# Fitting a helical minibinder to a surface of loops

A phenylalanine flanked by asparagine and proline marks one loop of this site. The target is a putative dihydrodipicolinate reductase domain protein from Corynebacterium, and its partner is a 72-residue minibinder.

Target: MRIAVIGATGKAGKLIVQEAVNRSHEVTAISRRPHPNTPAQHTLVKNVTDLTTTDFKAVDVVISALGSQQIVELTTHLGQILSGTDTRLVVIGGTGTLYTTPARTERLVDSPNFPAEYRKYAEAHAAASASLRGITGLKWTAISPAANFLPDAPARHDYEFAGDVFTVGASGISEISYADYASALVDEVENTTGAYIGEQISVRNR

Starting binder: SRMERSFARARRLIESSPDPAKRAFLAFVYARQMEVELLEAARSGQSPREIRRDLRVLRRFQRYADRVQREQ

In silico complex, binder last:
């Protein structure tokens, strides 16, 4: 597939690029600054706000691995320029946007006991997802990591998708490494069924 | 009990995290999970004795989680 990765110089973005290249996808790495050691076959040095629909005319999937304080504005821009196209937008979601129960009446971030230090971050991810949901003709998916999202842990090759309700694995914990998250994200990119278009889902170790 | 095993596991994971903010977030998340599990057990007809036992475990975990959050 032809895949563009935004935020390709971040820790998660680098792992996503490497995973997609290892699976023989044609990868364009997009970043604000040059990164000469990327395994991606193509690079584009451009601010997200300067990206246009034309930049993606030959791209099947755009992966946004942004960790910016401007996540709402940048995610909305990507959704707007991809609206009405066949190009899919896949974003890294926030764990706080998952529902607490299958009744789907409260997200984790909605709880009055949600830690104040994380609230602004979680609300920004929720607003970014809500922005995508409001864009007509956009093929988007948000994939939330586990509660314990481990930047440096080794791959376990052991994960499953868990929908939009927060759950723990068989071991009773919610955990995933960045390496396993990158692998799961590319699995979903390769899933052409359309089952999760316009959806939030999550992934964690089994 | 299963709830006590969940408590012990969650505590080990929280305490192994070097970041105080991460510890607070994990403590919040696991407390919510234990609440959900207790509600599901009540709906499935678990005995009142078992529910009272599990509620005591949940209250202990909630006090632990409050301490973790205050240590920030």
């Amino acid at each position: 597939m032809r895949i563009a990765v935004i935020g390709a110089t971040g820790k998660a973005g680098k792992l996503i690029v490497q995973e997609a290249v290892n699976r023989s996808h044609e990868v364009t790495a997009i970043s604000r600054r040059p990164h000469p050691n990327t395994p991606a076959q193509h690079t584009l040095v451009k601010n997200v706000t300067d990206l246009t629909t034309t930049d993606f005319k030959a791209v099947d999937v755009v992966i946004s691995a942004l960790g910016s304080q401007q996540i709402v504005e940048l995610t909305t821009h990507l959704g707007q320029i991809l609206s009405g196209t066949d190009t899919r937008l896949v974003v890294i979601g926030g764990t706080g946007t998952l529902y607490t129960t299958p009744a789907r009446t409260e997200r984790l971030v909605d709880s009055p006991n949600f830690p104040a230090e994380y609230r602004k971050y979680a609300e920004a991810h929720a607003a970014a997802s809500a922005s995508l949901r409001g864009i007509t003709g956009l093929k988007w998916t948000a994939i939330s990591p586990a509660a314990n999202f481990l930047p440096d842990a080794p791959a376990r090759h052991d994960y499953e998708f868990a929908g939009d309700v927060f759950t723990v694995g068989a071991s009773g914990i919610s955990e995933i490494s960045y390496a396993d998250y990158a692998s799961a994200l590319v699995d979903e990119v390769e899933n052409t069924t359309g089952a999760y278009i316009g959806e939030q889902i999550s992934v964690r170790n089994r | 009990s299963r709830m006590e095993r969940s408590f012990a596991r969650a505590r080990r994971l929280i305490e192994s995290s070097p970041d105080p903010a991460k510890r607070a977030f994990l403590a919040f998340v696991y407390a919510r999970q234990m609440e959900v599990e207790l509600l599901e057990a009540a709906r499935s007809g678990q005995s009142p004795r078992e529910i009272r036992r599990d509620l005591r475990v949940l209250r202990r975990f909630q006090r632990y989680a409050d301490r973790v959050q205050r240590e920030q």

All structures and binding outcomes here are computed, not measured. Each mutant is made from, and compared with, the best design so far, called the incumbent. Edited positions always belong to the binder.

## The S171 and F114 loops

Binder R9 lies along target S171 to I173, hydrogen-bonding to the S171 backbone, while F28 covers target L108, S111 and N113 to P115. What is the binding outcome of R to N at position 9 with F to Q at position 28?

Result: A predicted improvement, and both edits are kept. In a shifted pose, N9 retains the backbone bond and Q28 hydrogen-bonds to target N113. Polar side chains may suit these loops, but neither edit can be credited alone.

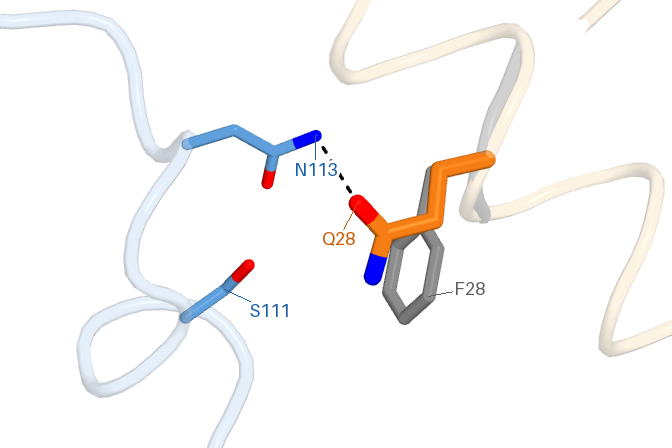
F to Q at position 28 near target S111 and N113, with the old side chain overlaid in gray, the new in orange and the target in blue. Here and below, any dashes link polar atoms that lie close in one sampled model; only those that persist from model to model count as bonds in the text.

## The F166 loop and across to F114

Binder Q33 rests on target F166 and V168. Does Q to R at position 33 gain or lose affinity?

Result: It gains predicted affinity and becomes the incumbent. R33 also reaches target T167 and hydrogen-bonds to the F166 backbone, probably because its longer side chain brings a donor to the carbonyl.

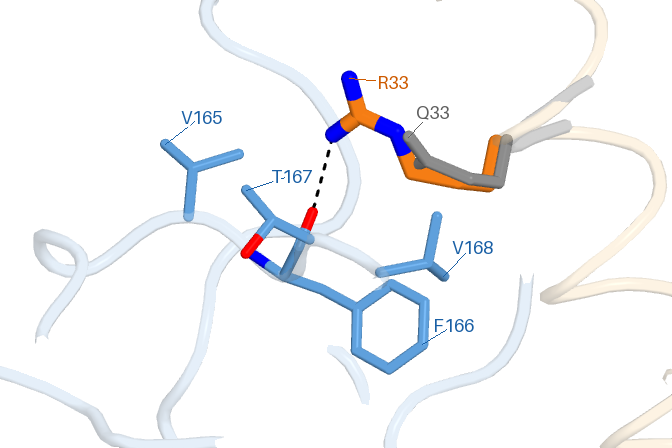
Q to R at position 33, beside target F166, T167 and V168.

Binder Q28 now grazes target N113, while R33 holds the F166 loop. What does Q to F at position 28 with R to Q at position 33 do to affinity?

Result: It lowers predicted affinity. F28 spreads over the target's F114 loop again, but Q33 lacks the backbone bond. The restored packing apparently cannot make up for losing arginine.

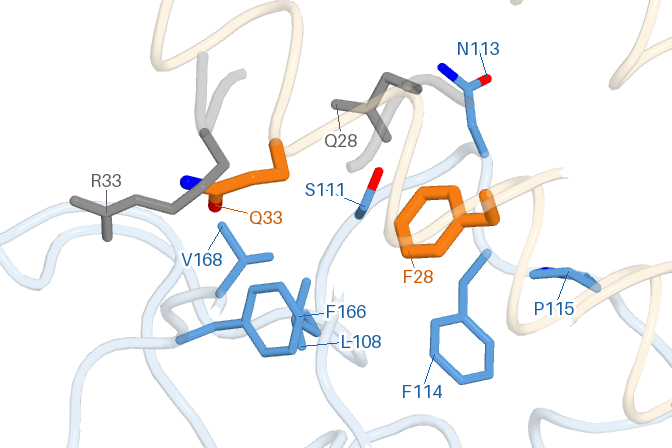
Q to F at position 28 and R to Q at position 33, with target F114, P115, F166 and V168.

## Around E117 and Y118

Binder D19 sits in a loop near target E117, another negative charge. Is the effect of D to N at position 19 positive, negative or null?

Result: Negative, as modelled. N19 finds no lasting contact, the pose moves, and binder F25 leaves target L108, S111 and N113. The rearrangement may cost more than relieving the repulsion saves.

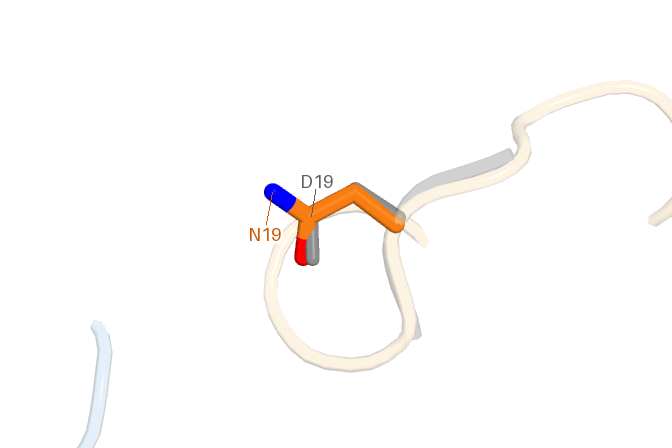
D to N at position 19, overlaid, with no target residue near enough to draw.

On the second helix, binder F25 presses against target L108, S111 and N113 to P115, and E37 brushes target V168. Is F to M at position 25 with E to S at position 37 harmful or helpful?

Result: Harmful, the prediction suggests. The binder shifts, M25 meets target F114 and Y118, and S37 has no stable partner. Flexible methionine may replace a flat ring poorly, though either edit could be responsible.

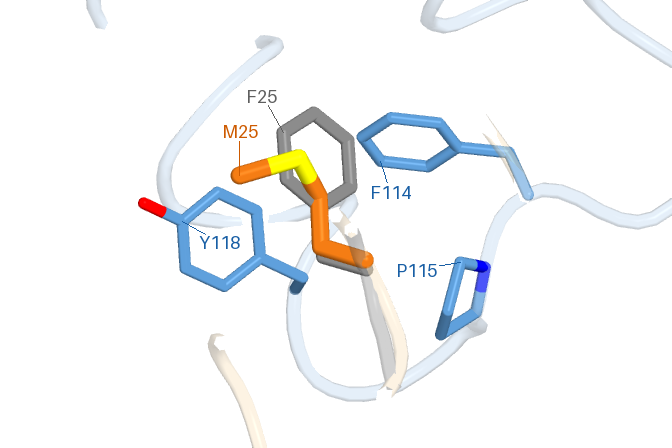
F to M at position 25, overlaid, near target F114, P115 and Y118.

## The nonpolar contacts at I173 and F114

Binder L13, on the first helix, touches target N148 and I173. How does L to V at position 13 compare with the incumbent?

Result: It matches closely in predicted affinity and is not adopted. V13 reaches only target I173, suggesting that leucine's extra reach adds little.

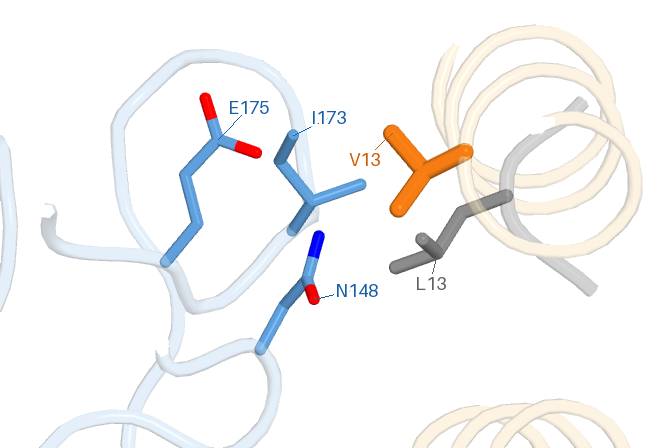
L to V at position 13, with target N148, I173 and E175.

Binder F25 still lies against the target's F114 loop and L108. What is the binding outcome of F to H at position 25?

Result: A large predicted reduction. No reliable pose emerges, so new contacts cannot be read. A smaller, polar ring probably suits this largely nonpolar patch badly.

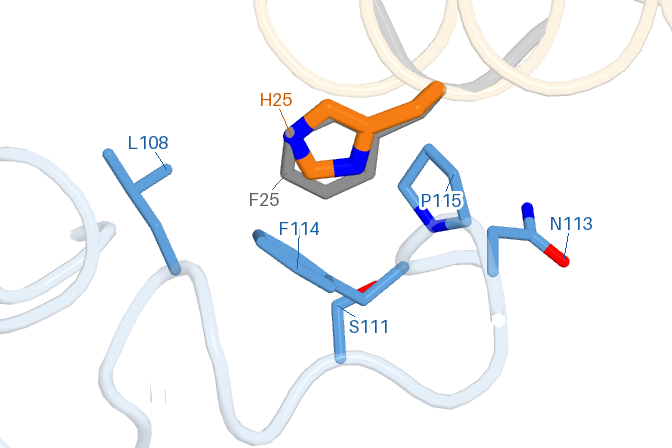
F to H at position 25, laid onto the incumbent's pose beside target L108, F114 and P115.

## The edge at T100 and T101

Binder R32 leans on target T101. Does R to A at position 32 gain or lose affinity?

Result: It loses a great deal of predicted affinity. A32 makes no persistent contact. Alanine may simply be too short, though the lost contact hardly explains so large a drop.

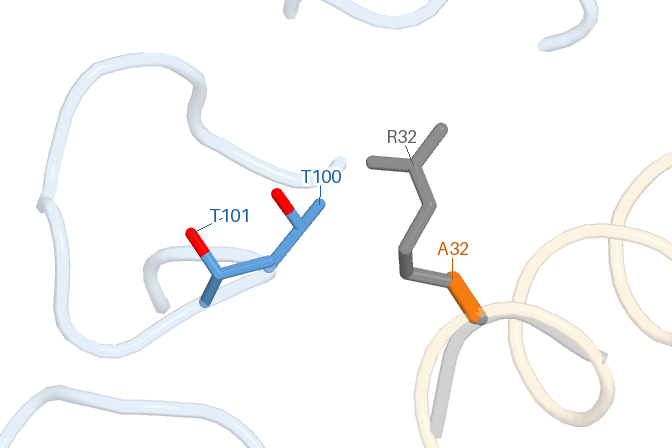
R to A at position 32, near target T100 and T101.

Binder R32 meets target T101, and R33 bonds to the target's F166 backbone. What does R to T at position 32 with R to W at position 33 do to affinity?

Result: It lowers predicted affinity sharply. In an altered pose, T32 touches target L108, and W33 lies on target F166 and V168 without the backbone bond. Lost reach and lost bonding may both contribute.

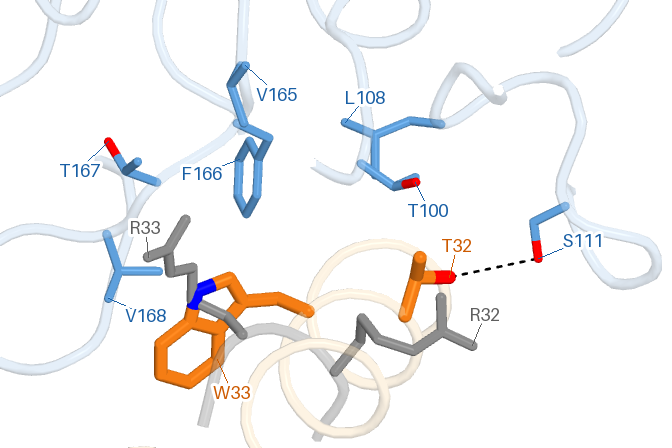
R to T at position 32 and R to W at position 33, with target L108, F166 and V168.

With binder R32 still against target T101, is the effect of R to E at position 32 positive, negative or null?

Result: Negative in the prediction. E32 only skims target T100. Reversing the charge costs less than alanine does, hinting that side-chain length matters here.

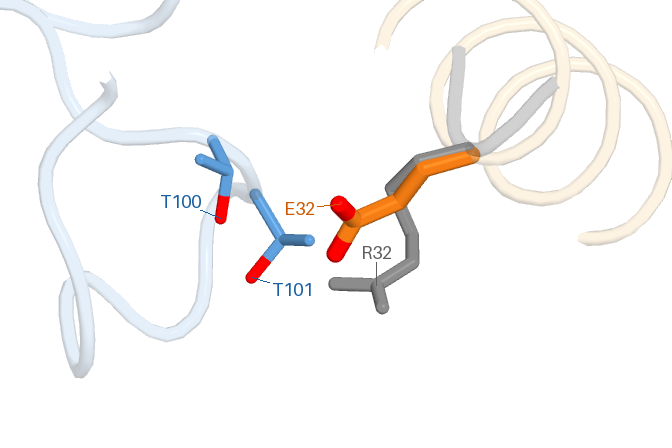
R to E at position 32, near target T100 and T101.

## From N148 to E175

Binder S6 lightly touches target S171 and G172, and L13 sits on target N148 and I173. Is S to A at position 6 with L to Q at position 13 harmful or helpful?

Result: Helpful, as computed, and both edits join the incumbent. A6 settles on target G172, while Q13 keeps leucine's contacts and hydrogen-bonds to target E175. Binder K22 also bonds to target N148. An amide plausibly suits this partly polar surface, though the edits are not tested separately.

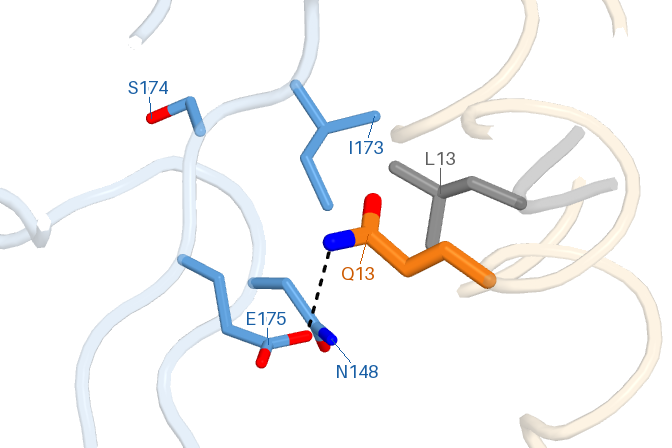
L to Q at position 13, with target N148, I173 and E175.

## Around L108 and S111

Binder R2 grazes target V168 and G169, and V29 contacts target L108 and F166. How does R to W at position 2 with V to Y at position 29 compare with the incumbent?

Result: It falls short in predicted affinity. W2 rests on target V168 and G172 and bonds to the A170 backbone. Y29 adds target T95, F114 and A147, the very contacts binder F25 loses, so tyrosine may be crowding out its neighbor.

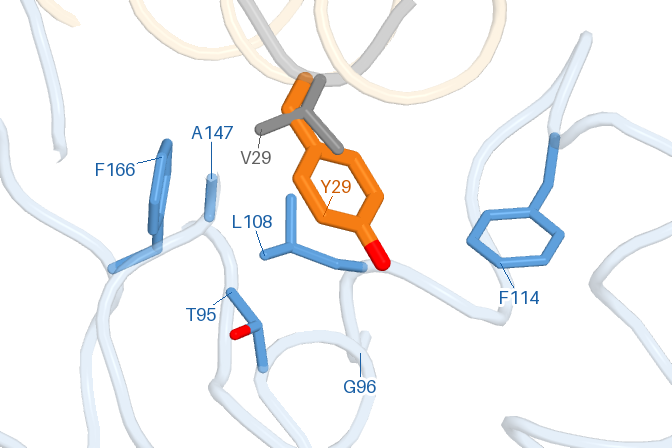
V to Y at position 29, among target T95, L108, F114, A147 and F166.

Binder Q28 now lies on target N113 and P115, while R32 touches target S111 and forms a salt bridge with E106. What is the binding outcome of Q to E at position 28 with R to L at position 32?

Result: No meaningful predicted shift, so the incumbent stays. E28 keeps target N113 and hydrogen-bonds to S111, while L32 makes only glancing contacts. The new bond may offset the lost salt bridge, or leucine's bulk may suffice.

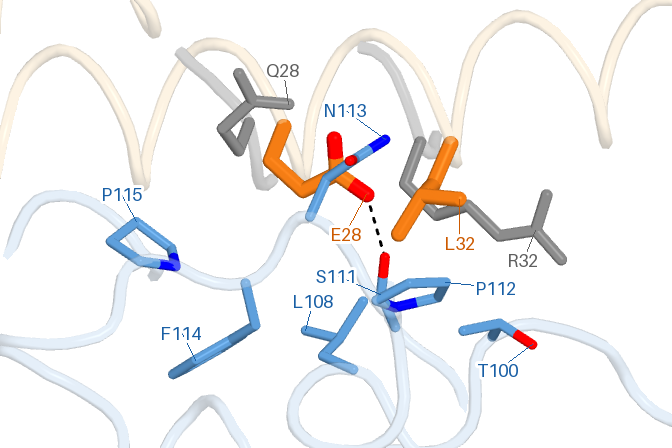
Q to E at position 28 and R to L at position 32, with target T100, L108, S111 and N113.

## The surface beside I173

Binder N9 bonds to the target's S171 backbone, and Q13 lies on target N148 and I173 while bonding to E175. Does N to T at position 9 with Q to Y at position 13 gain or lose affinity?

Result: It loses predicted affinity heavily. T9 preserves the backbone bond. Y13 bonds to target N148 instead of E175, and binder K22 loses its own bond to N148. The bulky ring may disrupt this polar network, although threonine could share the blame.

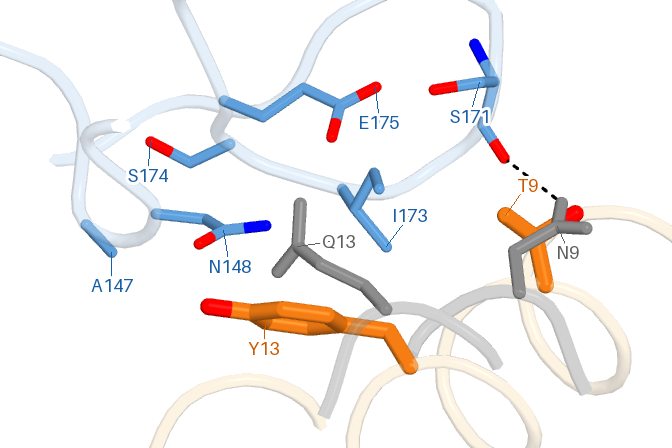
N to T at position 9 and Q to Y at position 13, with target N148, S171, I173 and E175.

Binder Q13 spans target N148, I173 and E175, and Q28 touches target N113 and P115. What does Q to V at position 13 with Q to E at position 28 do to affinity?

Result: It lowers predicted affinity. V13 retains only target I173. E28 bonds to target S111 and N113 but approaches negatively charged E106. Either the lost E175 bond or the repulsion could explain the decline.

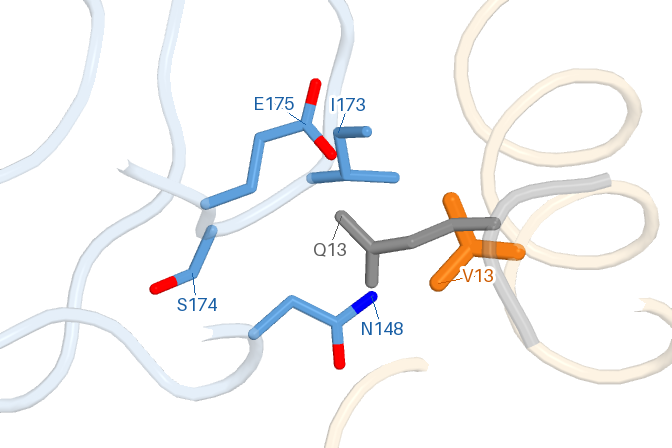
Q to V at position 13, with target N148, I173 and E175.

## The whole interface

The best design carries A6, N9, Q13, Q28 and R33, and is predicted to bind far better than the start.

Final binder: SRMERAFANARRQIESSPDPAKRAFLAQVYARRMEVELLEAARSGQSPREIRRDLRVLRRFQRYADRVQREQ

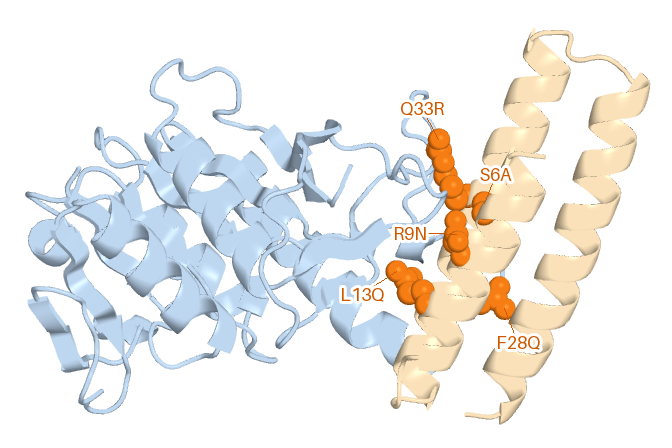
The final complex, with the target pale blue, the binder pale orange and the changed side chains as orange spheres.

The predictions favor a nonpolar center on the binder's second helix: phenylalanine at position 25 against target F114 and Y118, with a compact valine at 29. Beside it, they favor arginine at 33 to reach the target's F166 backbone and a long side chain at 32, where arginine beats each replacement made alone.

On the evidence of paired edits, they also favor alanine at 6 and amides at 9, 13 and 28, facing target S171, E175 and N113 respectively. They argue against histidine at 25, short side chains at 32, asparagine at 19 and, less certainly, bulky rings at 13, 29 and 33.